# Designing a minibinder against a SnoaL-like domain protein

The target is a SnoaL-like domain protein from Alphaproteobacteria. Its binding site is made mostly of beta strands, with aliphatic and aromatic side chains alongside charged ones and a few loop residues.

Target sequence: MQIPFNFTERASAAFNDRDLDALLGLMSEDFHFVDPMGETTGRAATRAREEALFAAFPDIRVEMSPVVWIARHLAMTAVFTGTFTGDFAIGGHLIPPSGAPFQFRFAGFFTFDDHHATREEVFYDRVALMQALGQGAG

The starting design is a helical minibinder of 94 residues: GRQDAVDAAVWPDTFEELQAVADRVDREDAAGDPDYGDLSEDDVDQFILVLMMIYVQFQMGLSPAVIADRLAPRLRRFGLDPDELRRGLEERQQ

In silico complex, binder last:
């Protein structure tokens, strides 16, 4: 099966509308997520991760841009934009808000079965993330 | 065959060239009995995914050292040297 043409459009819209049921509906029940901080399995863990973003950045938006499609894999780049105004739970840490604008670009690699994304692996520089959170230059 | 396509894709200049490698691999699967040398179909699929990861991260401006370090286990799985990748990417930046 070819990677669905509009996946990034649908995922971005669901995220930006805070429609987590729609976002998780694009994913398999055992959806695997991997990034520099670790990995999780299942929709419950994904929901918690998205909720942590909304708590820290109530105005957060994502723009996902597809880059290339190979078989059942989609590479995309994404940009988060928002304001860091709540505590951010990430990687076993709780980071206090800086109150400042937050903008962060990352690469994502989705794997699909016939109907759902089954895996997402996210790549970014951990130092760059901490800098964007007002920690590095800290 | 697929091995030739994989060899040719080590340094594609554009994402269009990377997509052409993927399309060639897909065509050989549809034709049956592809020649992957010693690699399984899943191994070739994962190698292509690694190529995607290299080029997308490189275009995003992640340093060759960061890219090579993050992909090191996958590169070693395919018998590739992460230090050679790092150096090759550094040369491409020049």
């Amino acid at each position: 099966m070819q990677i669905p043409f509009n996946f990034t459009e649908r995922a971005s819209a669901a995220f930006n509308d805070r429609d987590l049921d729609a976002l998780l509906g694009l994913m398999s029940e055992d959806f695997h997520f991997v990034d520099p901080m670790g990995e999780t399995t299942g929709r419950a863990a994904t929901r918690a991760r998205e909720e942590a973003l909304f708590a820290a950045f109530p105005d957060i938006r994502v723009e996902m841009s597809p880059v290339v499609w190979i078989a059942r894999h989609l590479a995309m780049t994404a940009v988060f934009t928002g304001t860091f105004t709540g505590d951010f739970a990430i990687g076993g840490h709780l980071i206090p808000p800086s109150g400042a604008p937050f903008q962060f670009r990352f690469a994502g690699f989705f794997t699909f079965d016939d109907h759902h994304a089954t895996r997402e692996e996210v790549f970014y520089d951990r130092v760059a993330l901490m800098q964007a959170l007002g920690q590095g230059a800290g | 065959g697929r091995q030739d396509a994989v060899d040719a894709a080590v340094w594609p200049d554009t994402f269009e060239e990377l997509q052409a490698v993927a399309d060639r691999v897909d065509r050989e699967d549809a034709a049956g009995d592809p020649d992957y040398g010693d690699l399984s179909e899943d191994d070739v699929d994962q190698f292509i995914l690694v190529l995607m990861m290299i080029y997308v991260q490189f275009q995003m401006g992640l340093s060759p050292a960061v890219i090579a370090d993050r992909l090191a286990p996958r590169l070693r799985r395919f018998g590739l040297d992460p230090d050679e990748l790092r150096r090759g990417l550094e040369e491409r930046q020049q």

At the start, binder helix 2 lies against target residues Val67 to Ile70, helix 3 crosses target His73, Phe109 and Phe123, and helix 4 meets target Glu121, Phe123 and Tyr124. All structures and effects on binding are computed by a model rather than measured. Each variant is made from and compared with the best design so far, called the reference, and a substitution is carried forward only if it improves on that design.

1. The variant is Met60Tyr, and the predicted verdict is destabilizing for binding. In binder helix 3, Met60 rests against target Thr77, Arg105, Phe106 and Ala107. The variant has no reliable bound structure, so its contacts are unknown. A rigid tyrosine ring may fit poorly where flexible methionine can follow the surface.

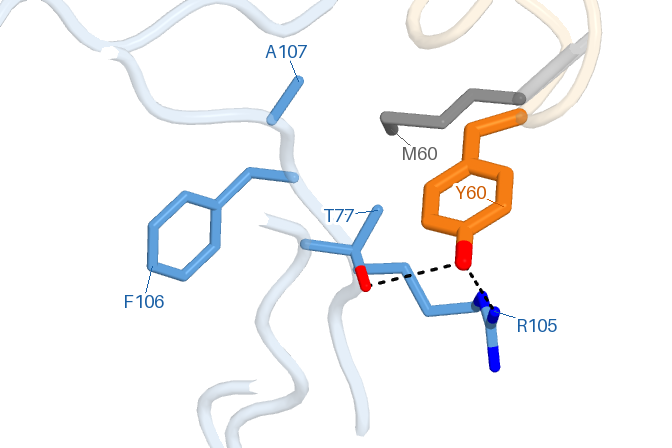
Met60Tyr, with the old side chain in gray, the new one in orange, and target Thr77, Arg105, Phe106 and Ala107 in blue. Throughout, dashed lines are the polar contacts of just the one model drawn; only those that persist from model to model count as bonds in the text.

2. Met53Phe renders the binder less sticky toward the target in the prediction. Met53, also in helix 3, lies against the rings of target Phe109 and Phe123. Another aromatic ring might seem a natural partner, but the model cannot place this variant with confidence. Phenylalanine may be too broad and stiff for the space.

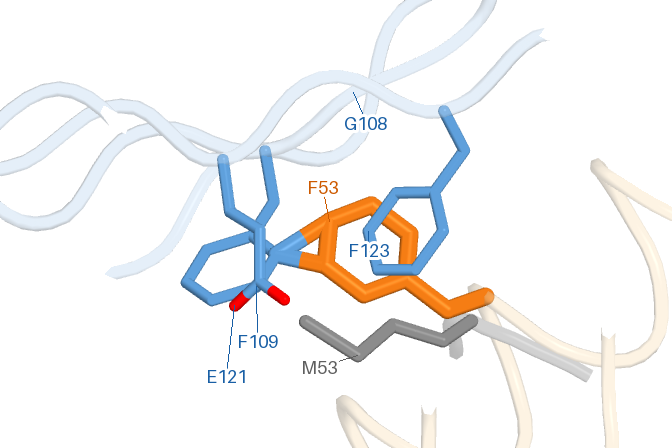
Met53Phe beside target Phe109, Glu121 and Phe123.

3. Binding after Val56Gln is predicted to be weaker. Val56 in helix 3 makes nonpolar contact with target Val67 and Phe109, and no dependable pose emerges once it is replaced. Glutamine is longer, and its amide would probably lose contact with water without finding hydrogen-bond partners in return.

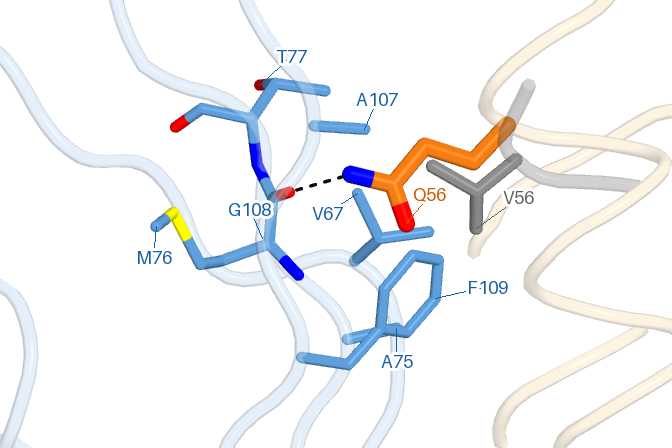
Val56Gln among target residues including Val67, Ala75, Thr77 and Phe109.

4. The Val56Phe change seems to hurt predicted binding. It keeps a hydrophobic side chain at the position facing target Val67 and Phe109, yet the bound arrangement is again uncertain. Both replacements are larger than valine, which suggests that room is limited here whatever the polarity.

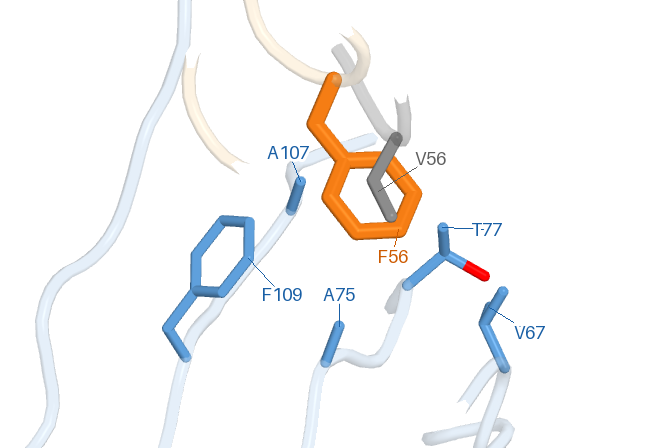
Val56Phe with target Val67, Ala75, Thr77, Ala107 and Phe109.

5. The predicted affinity with Arg74Tyr trails that of the reference. Arg74 in helix 4 forms a salt bridge with target Glu121, although it also sits near the like charge of target Arg119. Tyrosine removes both attraction and repulsion. The attraction may matter more, but the variant gives no trustworthy structure to confirm this.

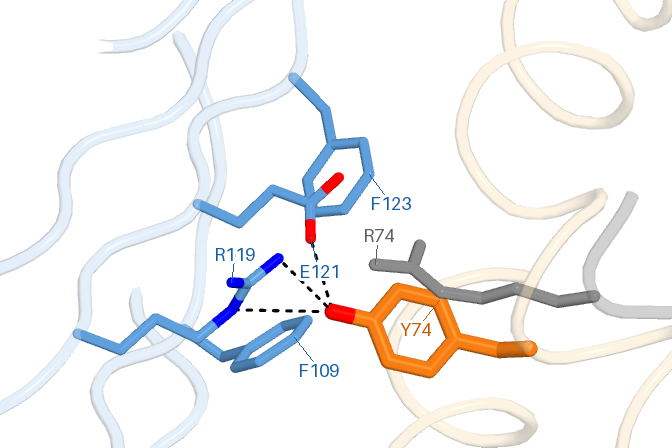
Arg74Tyr near target Phe109, Arg119, Glu121 and Phe123.

6. Per the model, Met60Gln probably impairs recognition of the target. Glutamine is close to methionine in size, but brings a polar amide to the position that touches target Thr77, Arg105, Phe106 and Ala107. Its own contacts cannot be assigned reliably. Together with the tyrosine result, this suggests a preference for a side chain that is both flexible and nonpolar.

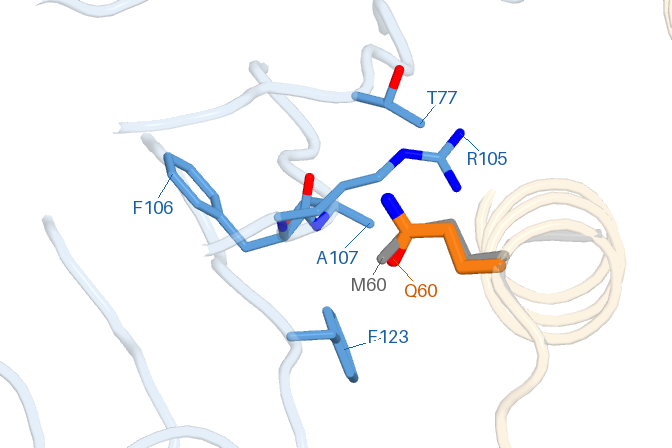
Met60Gln, with the variant laid onto the earlier design's pose, beside target Thr77, Arg105, Phe106, Ala107 and Phe123.

7. For Gln19Met, the computed verdict is neutral for binding. Gln19 in helix 2 touches target Val68 and hydrogen-bonds to the backbone of target Trp69, whereas methionine makes no lasting contact. That bond apparently adds little, perhaps because water can satisfy the same groups. The reference keeps glutamine.

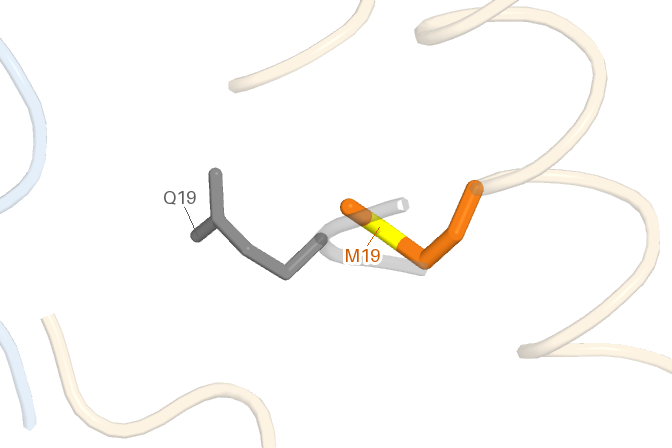
Gln19Met, with the old binder laid onto the new pose and no target residue close enough to draw.

8. Leu49Ser is expected to make the binder less sticky toward the target. Leu49 in helix 3 leans on target His73, while the serine variant cannot be positioned with any certainty. Serine is probably too short to cover the histidine ring, and it also favors a helix less than leucine does. The starting design remains the reference.

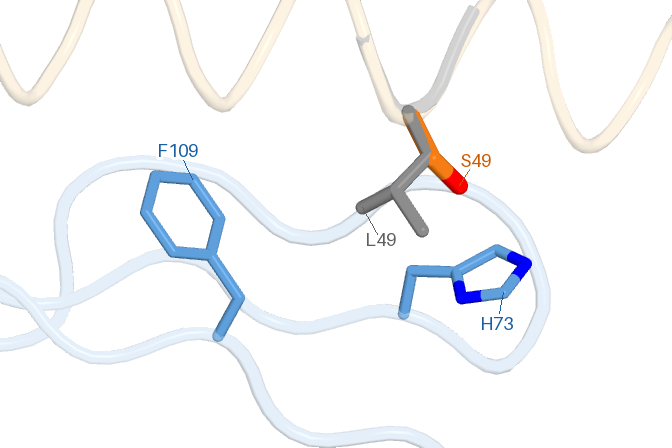
Leu49Ser next to target His73 and Phe109.

9. Binding after Gln57Thr is predicted to be far stronger. Gln57 in helix 3 touches target Phe123, but threonine meets both Phe109 and Phe123, and binder Leu62 gains a contact with target Asp125. A short, branched side chain with a methyl group plausibly suits these rings better than a long amide, and may let the neighboring binder loop settle closer. This variant becomes the reference.

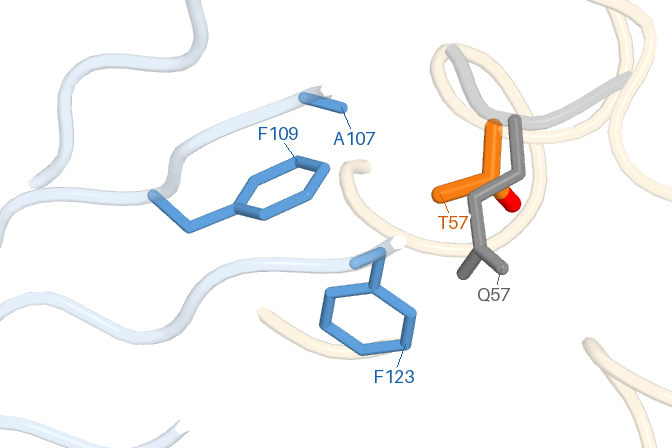
Gln57Thr with target Ala107, Phe109 and Phe123.

10. The Asp35Ala change seems to do nothing to predicted binding. Binder position 35 lies in a loop, and neither side chain holds a contact with the target. Elsewhere, binder Leu49 reaches target Phe109 and binder Arg70 reaches target Pro36, while contacts with target Ile70 and Leu74 are lost. These shifts bring no net benefit, and aspartate stays.

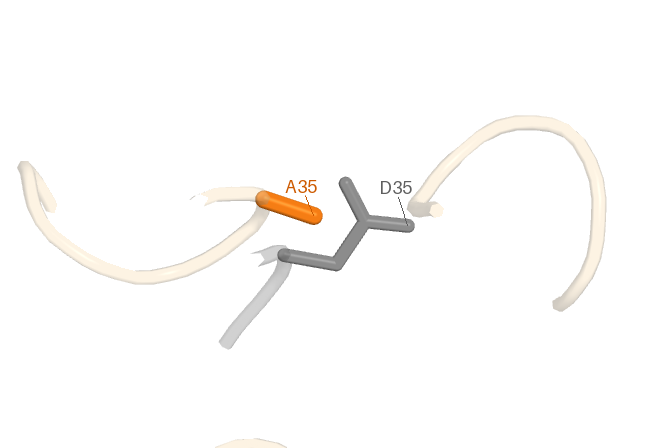
Binder substitution Asp35Ala, with no target residue near enough to show.

11. The modelled affinity with Asp45Tyr roughly equals that of the reference. Asp45 in helix 3 both touches and hydrogen-bonds to target His73, and tyrosine keeps only the packing. Ring contact may compensate for the missing bond, although small shifts at binder Met52, Met53 and Arg70 complicate that reading. The substitution is not kept.

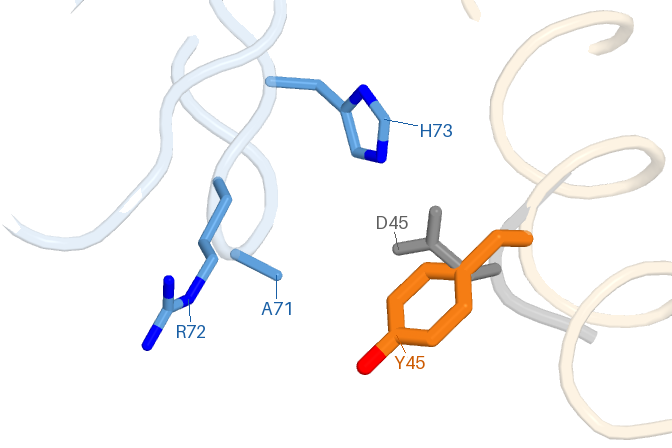
Asp45Tyr beside target Ala71, Arg72 and His73.

12. Per the model, Leu62Ile probably leaves recognition of the target intact. Leu62, in the loop after helix 3, spans target Phe123, Tyr124 and Asp125. Isoleucine retains only Phe123, and binder Arg70 loses its salt bridge with target Glu121. Those interactions appear dispensable in this setting, but nothing is gained, so leucine stays.

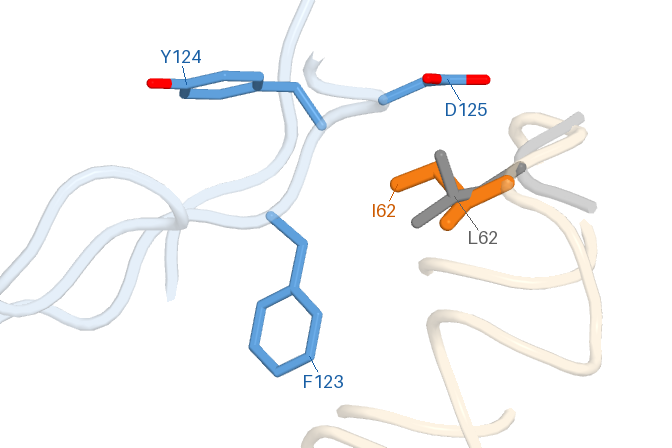
Leu62Ile with target Phe123, Tyr124 and Asp125.

13. For Asp29Ala, the predicted verdict is stabilizing for binding. Neither residue at this helix 2 position makes a persistent target contact. Binder Leu49 gains target Phe109, while binder Ile48 and Met52 loosen from target Ile70 and Leu74, respectively. The same shifts accompany the neutral Asp35Ala, so they do not explain the gain. Alanine may instead steady the helix. The new reference carries Ala29 with Thr57.

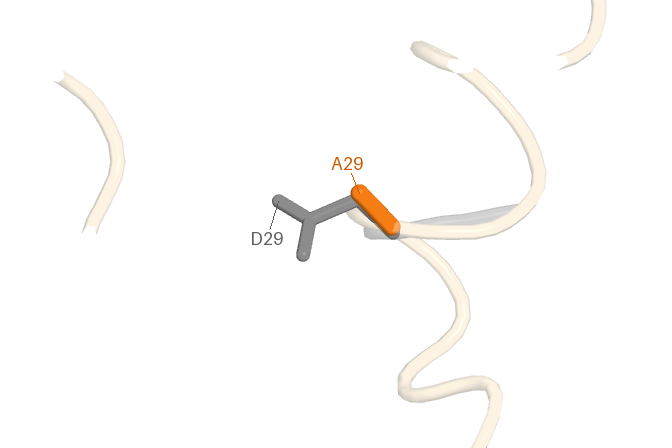
Asp29Ala, with no target residue within drawing distance.

14. Val66Ile leaves the binder about as sticky toward the target as before, by the model's estimate. Both side chains reach target Asp125 from helix 4. Binder Asp42 and Asp45 gain salt bridges with target Arg72, while binder Met60 loses touch with target Arg105. Extra salt bridges evidently need not improve a design, and valine is retained.

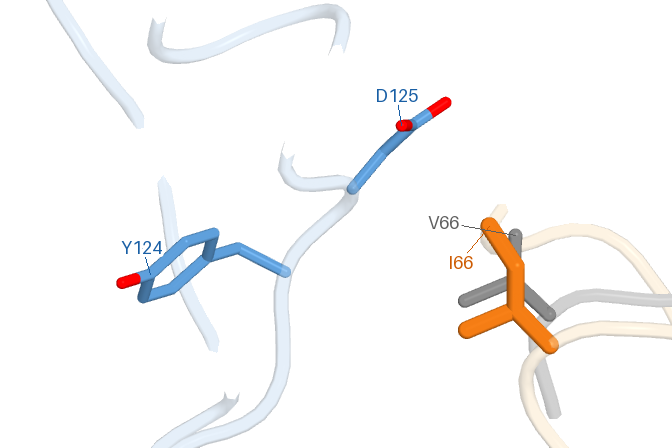
Val66Ile near target Tyr124 and Asp125.

15. Predicted binding after Ile48Val is about the same. Ile48 in helix 3 only grazes target Ile70, and valine does likewise. Trimming one carbon from such a marginal contact probably changes little buried surface. The reference is unchanged.

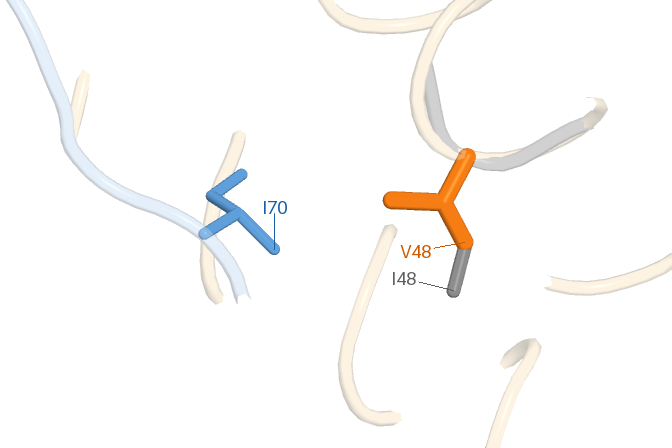
Ile48Val beside target Ile70.

16. The Met53Gln change seems to make little difference to computed binding. Met53 now touches target Phe109, Glu121 and Phe123. Glutamine keeps both ring contacts and hydrogen-bonds to Glu121, while binder Arg70 loses its salt bridge to that residue, possibly an even trade. Set beside Met53Phe, tried on an earlier reference, this suggests that a slim, flexible shape matters more here than hydrophobicity. Methionine stays.

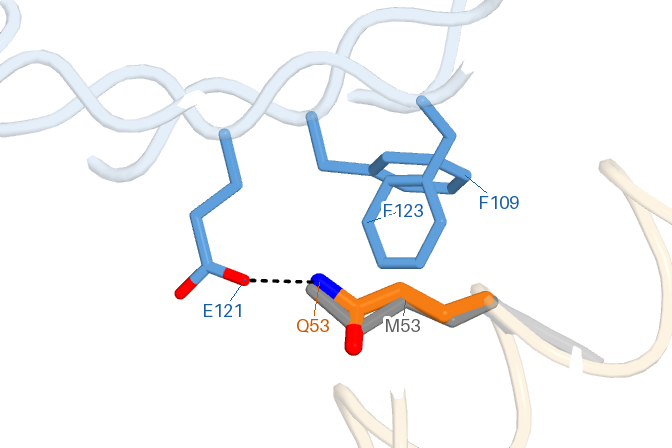
Met53Gln with target Phe109, Glu121 and Phe123.

17. The affinity predicted for Ala22Trp trails that of the reference. Both residues touch target Ile70 from helix 2. With tryptophan, however, binder Leu18 loses Ile70 and binder Leu49 loses target Phe109, although binder Met52 gains target Val68. The bulky indole may prop neighboring side chains away from the surface, and alanine is retained.

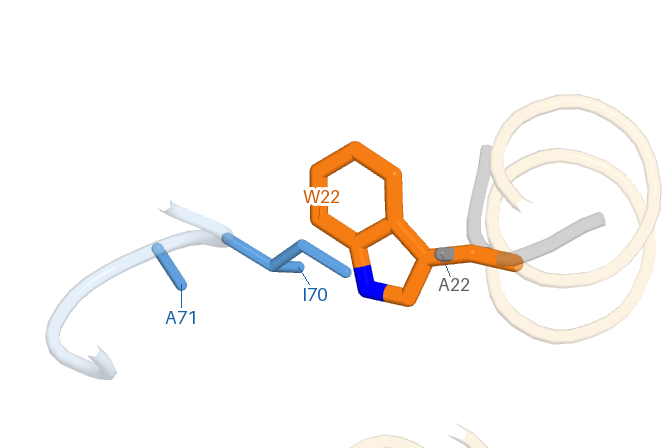
Ala22Trp next to target Ile70 and Ala71.

18. Per the model, Phe15Val probably enhances recognition of the target. In the current reference, Phe15 of helix 2 rests on target Val68, and valine preserves that contact. Meanwhile, binder Val56 exchanges target Ala75 for target Val67. The smaller side chain may let the two helices sit more comfortably on the strands. Val15 joins Ala29 and Thr57 in the reference.

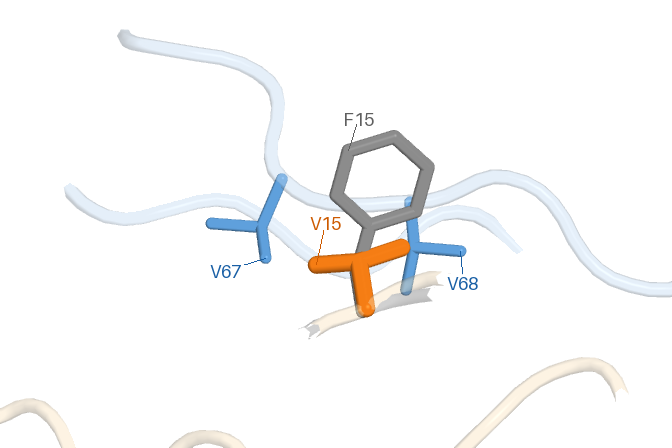
Phe15Val with target Val67 and Val68.

19. For Pro12Ala, the computed verdict is stabilizing for binding. Neither residue in this binder loop touches the target consistently, but nearby binder Val15 gains a contact with target Val67. Removing proline's backbone constraint may allow helix 2 to adjust, which would make the benefit indirect. Alanine is carried forward.

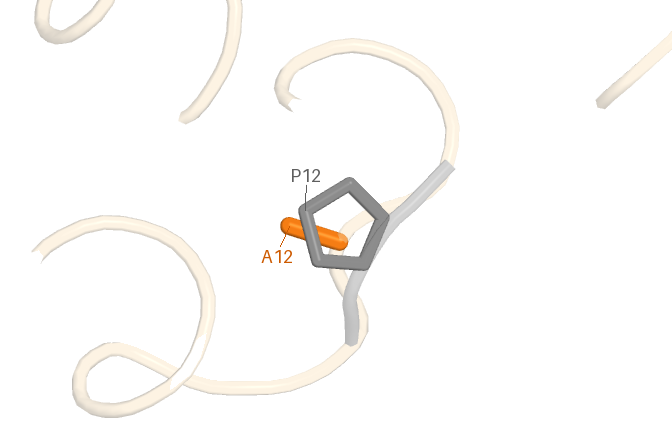
Pro12Ala, with no target residue close enough to appear.

The best design overall combines Pro12Ala, Phe15Val, Asp29Ala and Gln57Thr. It is predicted to bind far better than the starting design, and its interface is modelled with confidence.

Final sequence: GRQDAVDAAVWADTVEELQAVADRVDREAAAGDPDYGDLSEDDVDQFILVLMMIYVTFQMGLSPAVIADRLAPRLRRFGLDPDELRRGLEERQQ

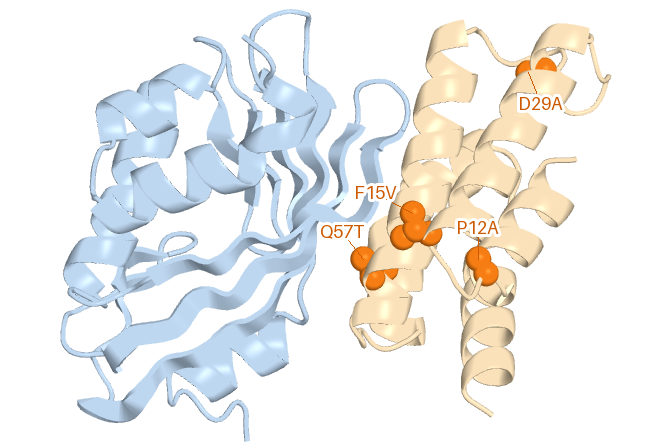
The whole final complex, with the target in pale blue, the binder in pale orange, and side chains that differ from the start as orange spheres.

The predictions favor a binder whose helix 3 fits closely over the target's strands. That means leucine at binder position 49 against target His73 and Phe109, compact valine at 56 against target Val67 and Phe109, and flexible, nonpolar methionine at 60 against target Thr77 and Arg105 to Ala107. Facing target Phe109 and Phe123, short threonine is strongly favored over glutamine at binder position 57, while 53 accepts a slender methionine or glutamine.

On either side, the model favors modest side chains in helix 2, with binder Val15 and Ala22 along target Val67 to Ile70, and a positive Arg74 in helix 4, which shares target Glu121 with binder Arg70. Alanine at binder positions 12 and 29 helps without direct contact, while the substitutions tried at 19, 35, 45, 48, 62 and 66 make little difference. The predictions argue against the aromatic residues seen at binder positions 15, 22, 53, 56, 60 and 74, and against polar replacements at 49, 56 and 60.